# Side-chain substitutions in a nanobody designed against a GNAT acetyltransferase

The target was a GNAT family N-acetyltransferase from Nocardioides.

Target sequence: MLDDVQADVAGADDWSAFRDVRLRALRDAPSAFGTTLAKAEANPEQVWRERVRGPGPLLLARASRMDPPVGMAGLFVPPEQEQCFVWGVWVAPEVRGRGLAETLTRRLLALAPAERDVVLHVTEGNDVARRLYERLGFETTGVVEPLREGSALVVHEMRRLRTSRPGVPAPAR

Starting nanobody, numbered sequentially along the chain: QVQLVESGGGLVQPGRSLRLSCAASGYSIRLSDVAWYRQAPGKQRELVASIENPFFKTYADSVKGRFTISRDNGKNTVYLQMNSLKPEDTAVYYCNVDGEKYWGQGTQVTVSS

All structures were computer models of the nanobody with its target, and all binding outcomes were predictions drawn from them, not measurements.

## The CDR1 and CDR2 loops

The first mutant, F55R in the nanobody's CDR2, was predicted to be neutral relative to the starting design, which served as the reference. Neither protein could be placed reliably on the target, so exchanging an aromatic ring for a positively charged side chain could not be traced to any contact. The substitution was not kept.

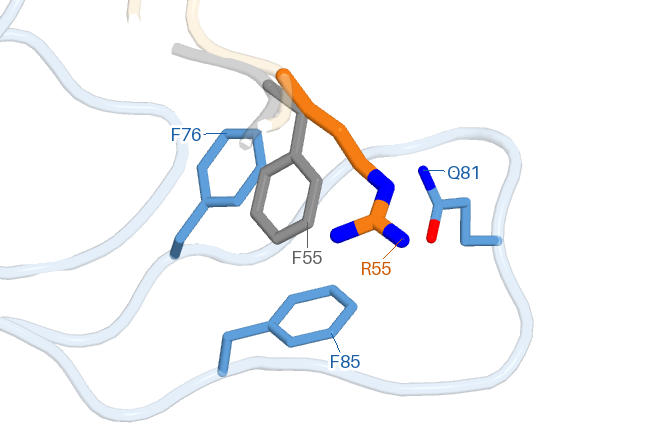
F55R near target F76, Q81 and F85, with the old side chain in gray, the new one in orange and target residues in blue. The close-ups each come from a single predicted structure, whose polar contacts are dashed; the description keeps to bonds found in a majority of the models.

Next door in CDR2, P54L was predicted to be deleterious. Proline restricts the backbone, and leucine may have loosened the loop, but with no dependable model of either complex this remained conjecture. P54 stayed.

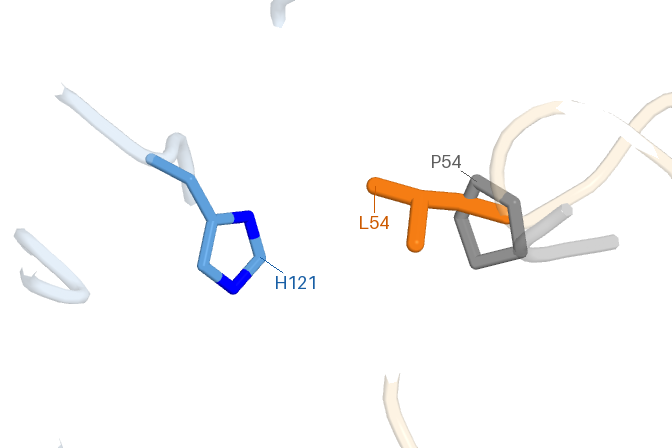
The P54L substitution, shown with target H121.

For F56V, also in CDR2, the prediction was likewise deleterious. Valine offers much less hydrophobic surface than phenylalanine, although the position of the nanobody was again too uncertain to identify a lost contact. The reference was unchanged.

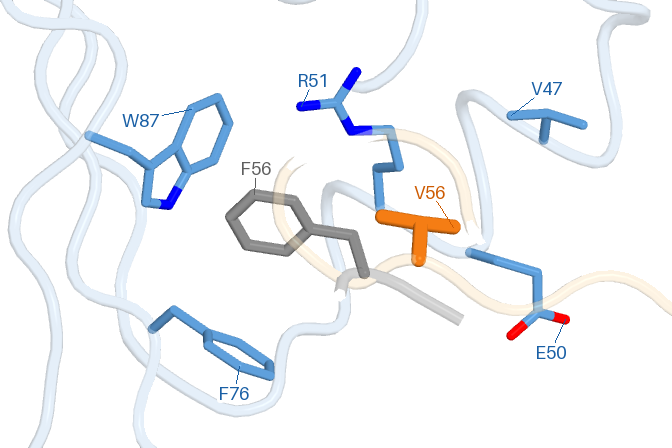
F56V with target V47, E50, R51, F76 and W87.

In CDR1, L31N was predicted to be neutral. A polar amide replaced a hydrophobic side chain of similar size, and the complex remained poorly defined. Leucine was retained.

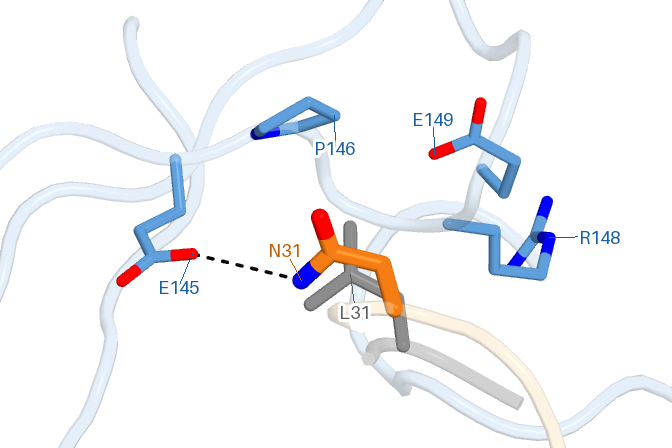
L31N beside target E145, P146, R148 and E149.

The adjacent CDR1 substitution R30K also had a neutral predicted effect. It preserved the positive charge while exchanging a guanidinium group for an amine. No trustworthy contacts emerged, and the reference kept arginine.

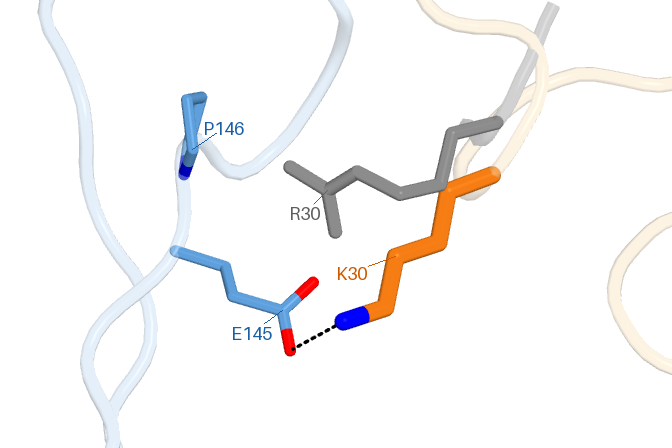
R30K together with target E145 and P146.

Back in CDR2, E52Y was predicted to be deleterious and was discarded. It removed a negative charge and introduced a bulky ring. Without a settled binding arrangement, the models could not show which change mattered.

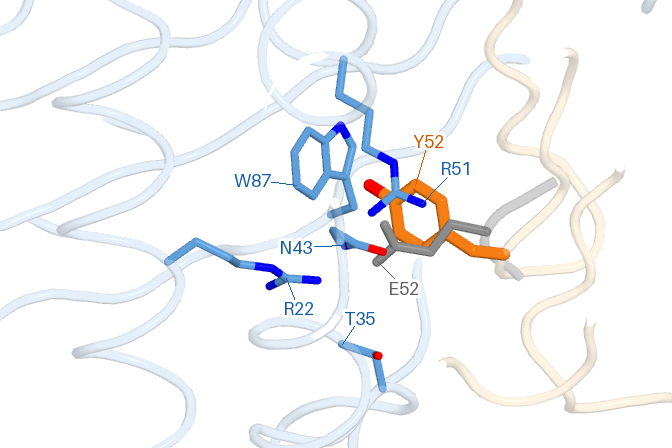
E52Y among target R22, T35, N43, R51 and W87.

The double mutant combining L31K in CDR1 with F55L in CDR2 was predicted to be beneficial, and it became the reference. Whereas the starting design had no reliable placement, this one adopted a defined position. Nanobody K31 formed a salt bridge with target E145, and nanobody L55 packed against target F76, both partners lying in strands. Pairing opposite charges and bringing hydrophobic side chains together were each chemically reasonable, but the substitutions arrived together and neither could be given the credit.

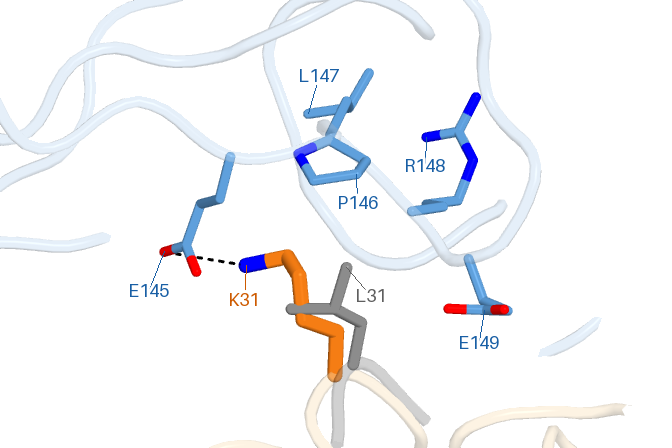
The L31K substitution of the double mutant, with target E145, P146, L147, R148 and E149.

## The CDR2 tip and its surroundings

Combining P54M and F56H in CDR2 was predicted to be deleterious. In the reference, nanobody P54 lay against target F76, while nanobody F56 touched F76, the helix residues E50 and R51, and the loop residues G54 and P55 of the target. The mutant no longer had a reliable placement. A more flexible backbone at position 54, a smaller and more polar ring at 56, or both might have disrupted this cluster. Neither substitution was carried forward.

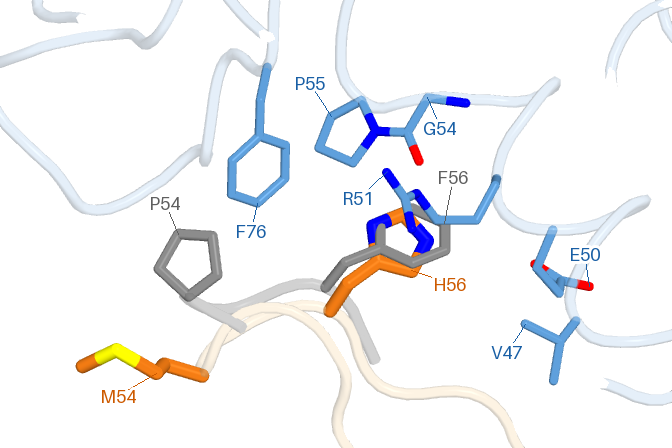
P54M and F56H with target V47, E50, R51, G54, P55 and F76.

Y27F in CDR1, together with L55Y in CDR2, gave a neutral prediction. Nanobody Y27 had rested on the target loop residue E149, whereas F27 had no consistent partner. Tyrosine at position 55 kept leucine's contact with target F76 and also reached Q81 and F85. Elsewhere, the salt bridge from nanobody D33 to target K39 disappeared. Gains and losses may have offset one another, or may all have been minor. The reference stood.

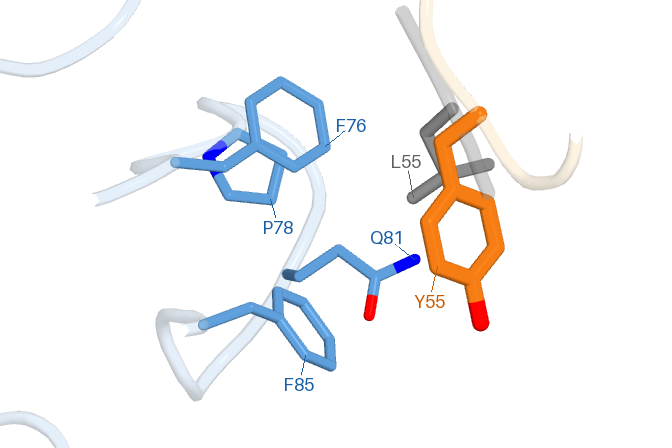
L55Y with target F76, P78, Q81 and F85.

Pairing Y27F with the CDR2 substitution S50G was also predicted to be neutral, and the pair was not adopted. This time nanobody F27 packed on target E149 as tyrosine had, suggesting that the contact did not require the hydroxyl group. Nanobody S50 had only grazed target V47, and glycine made no steady contact at all. Serine therefore appeared to have been contributing little.

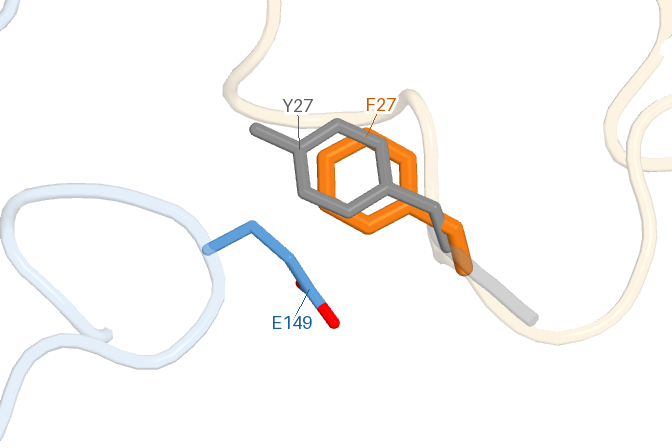
The Y27F substitution beside target E149.

S50M alone was predicted to be strongly beneficial, and this mutant became the reference. Where serine had scarcely reached V47 on the target helix, methionine packed against it. A long, flexible, nonpolar side chain suits a valine partner, and it probably filled space that both serine and glycine had left empty. The effects extended beyond this position: nanobody K31 gained packing against target R148, while the salt bridge between nanobody D33 and target K39 was lost. The improvement despite that loss suggested that this charge pair was dispensable.

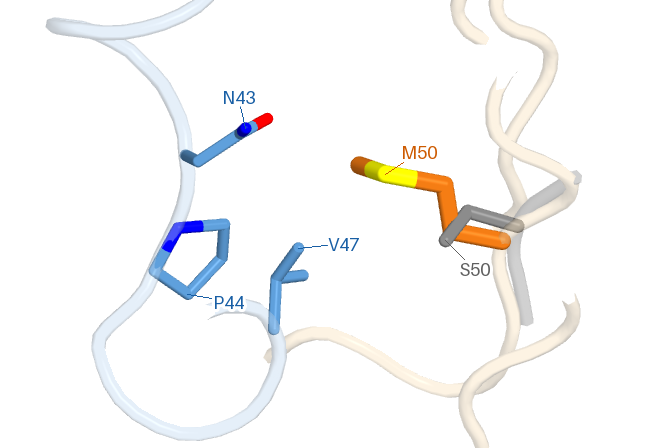
S50M with target N43, P44 and V47.

Enlarging the ring at CDR2 position 56 through F56W was predicted to be neutral. Tryptophan preserved phenylalanine's contacts with target R51, G54 and F76, gave up E50 and P55, and reached W87. The site apparently accommodated a larger aromatic group, but with an exchange of partners and no net advantage. F56 was retained.

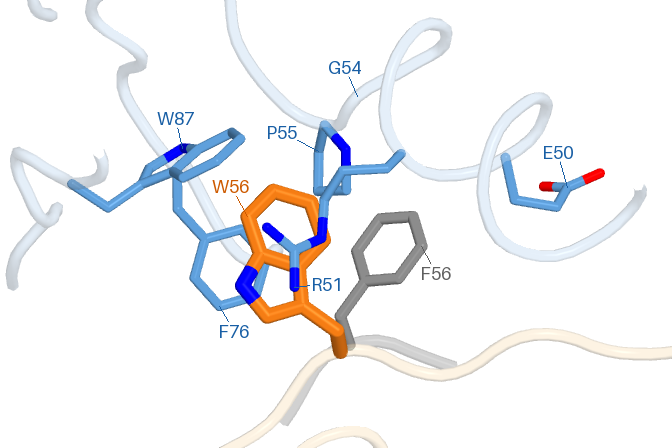
F56W with target E50, R51, G54, P55, F76 and W87.

The reversion L55F in CDR2 was likewise neutral in the prediction. Leucine had packed against target F76 and Q81, whereas phenylalanine lay against F85. Either large hydrophobic side chain could evidently find a partner here, so the earlier gain from L31K with F55L could not simply be assigned to a preference for leucine. The reference kept L55.

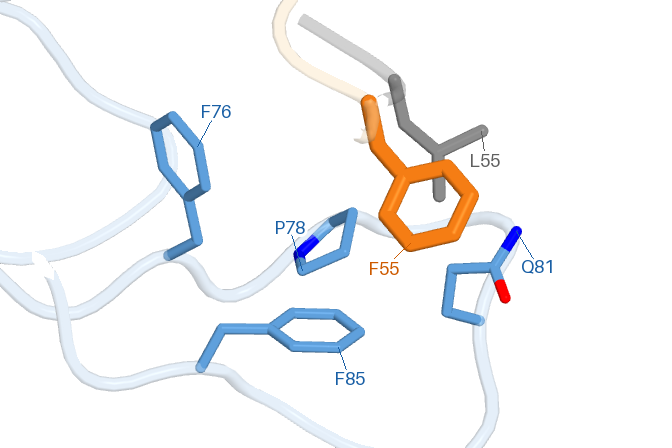
L55F with target F76, P78, Q81 and F85.

## Contacts across the three CDRs

The mutant carrying F56Y in CDR2 and D98L in CDR3 was predicted to be strongly deleterious. In the reference, nanobody F56 sat among target E50, R51, G54, P55 and F76, and nanobody D98 both packed against and formed a salt bridge with the target helix residue K39. The mutant lost its defined position on the target. Leucine could not replace aspartate's charge, and tyrosine's hydroxyl group may have been difficult to accommodate. The tolerance of tryptophan at position 56 argued against bulk alone as the cause, but neither substitution was tested separately. Both were dropped.

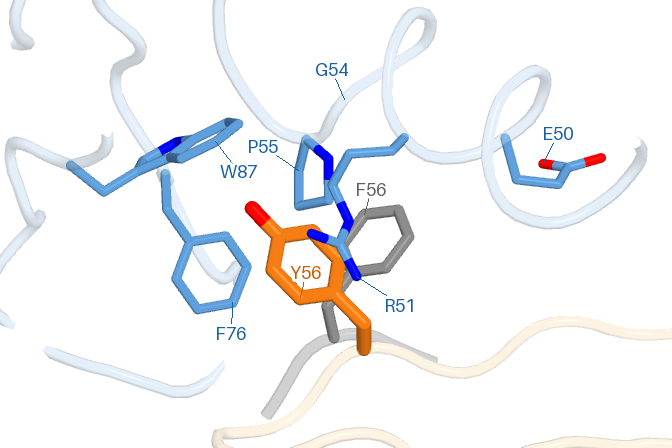
The F56Y substitution with target E50, R51, G54, P55, F76 and W87.

Restoring the original CDR1 residue through K31L was predicted to be beneficial, giving a new reference. Lysine had formed a salt bridge with target E145 and packed against P146 and R148. Leucine gave up the salt bridge but kept the packing. A plausible explanation was that leucine suited the proline ring and the hydrocarbon portion of the arginine without bringing a positive charge near R148. This preference emerged with M50 and L55 in place. In the poorly defined starting complex, leucine and asparagine had fared about equally.

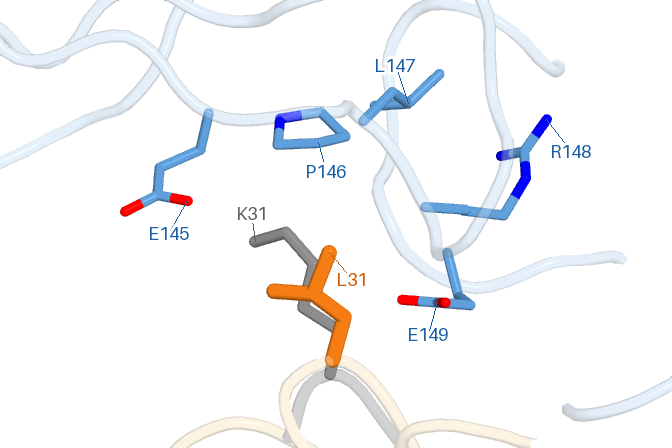
K31L with target E145, P146, L147, R148 and E149.

Shortening the side chain at CDR2 position 55 through L55V was predicted to be strongly deleterious, and leucine was kept. Valine still touched target F76 but no longer reached Q81. Nanobody F56 also lost target E50 and G54 while gaining W87, and nanobody E52 gained packing against target R51. The missing Q81 contact was unlikely to be the whole explanation, because phenylalanine had been tolerated without it. Valine is shorter than leucine, phenylalanine or tyrosine and branches next to the backbone, so it may have filled the site poorly and shifted the neighbouring residues.

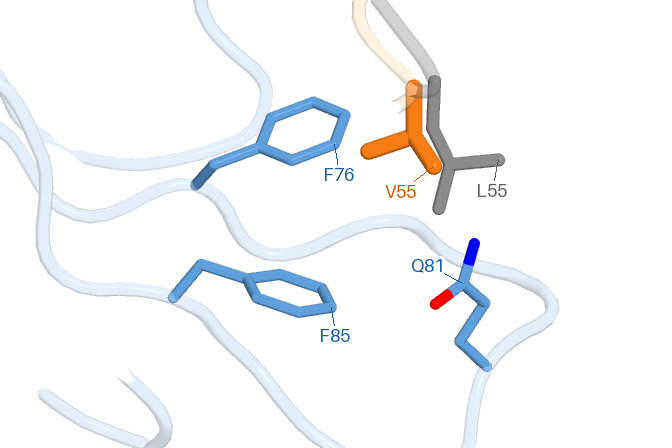
L55V with target F76, Q81 and F85.

## The interface as a whole

The best design was the reference produced by K31L. Because position 31 had returned to leucine, it differed from the start only by S50M and F55L. It was predicted to bind far better than the starting nanobody, although confidence in its modelled interface was only moderate.

Final sequence: QVQLVESGGGLVQPGRSLRLSCAASGYSIRLSDVAWYRQAPGKQRELVAMIENPLFKTYADSVKGRFTISRDNGKNTVYLQMNSLKPEDTAVYYCNVDGEKYWGQGTQVTVSS

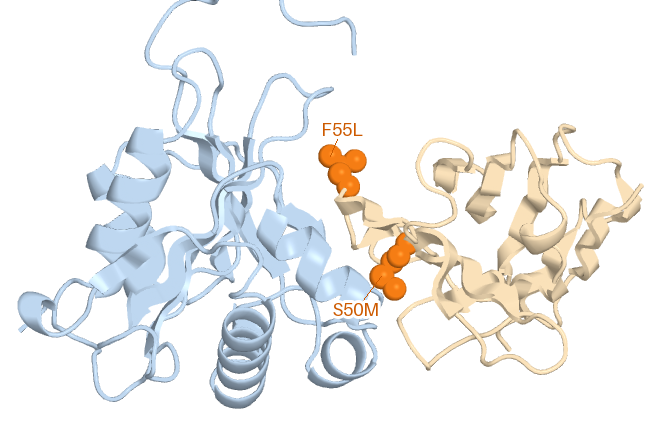
The final complex, with the target in pale blue, the nanobody in pale orange and the side chains that differ from the start as orange spheres.

The predictions favored nonpolar packing by CDR2 against the target helix and the F76 patch. The clearest preference was for methionine at nanobody position 50, long enough to reach target V47. Position 55 was best served by a sizeable side chain near target F76, Q81 or F85: leucine and phenylalanine were comparable, and tyrosine was tolerated in a double mutant. Position 56 accepted phenylalanine or tryptophan against target R51, G54 and F76. In CDR1, leucine was preferred to lysine at position 31, against target P146 and R148, and an aromatic ring at position 27 could rest on target E149.

Charged residues complemented this packing in the final model. Nanobody R30 paired with target E145, E52 with target R51, K64 with target E50, and D98 with target K39. Nanobody Y37 and L47 covered target P44, T58 lay along the helix, and the Y59 backbone and D61 formed hydrogen bonds with target Q46, although D61 also sat near the like charge of target E50. The individual value of most of these contacts was untested.

The predictions disfavored valine at nanobody positions 55 and 56, and replacement of P54 or E52, though the evidence for all but L55V came from poorly defined complexes. They also argued against combining F56H with P54M, or F56Y with D98L. Overall, they favored a binder that kept its CDR2 proline and a large hydrophobic ring at position 56, matched the target's charges, and placed nonpolar side chains of sufficient reach against target V47, F76 and P146.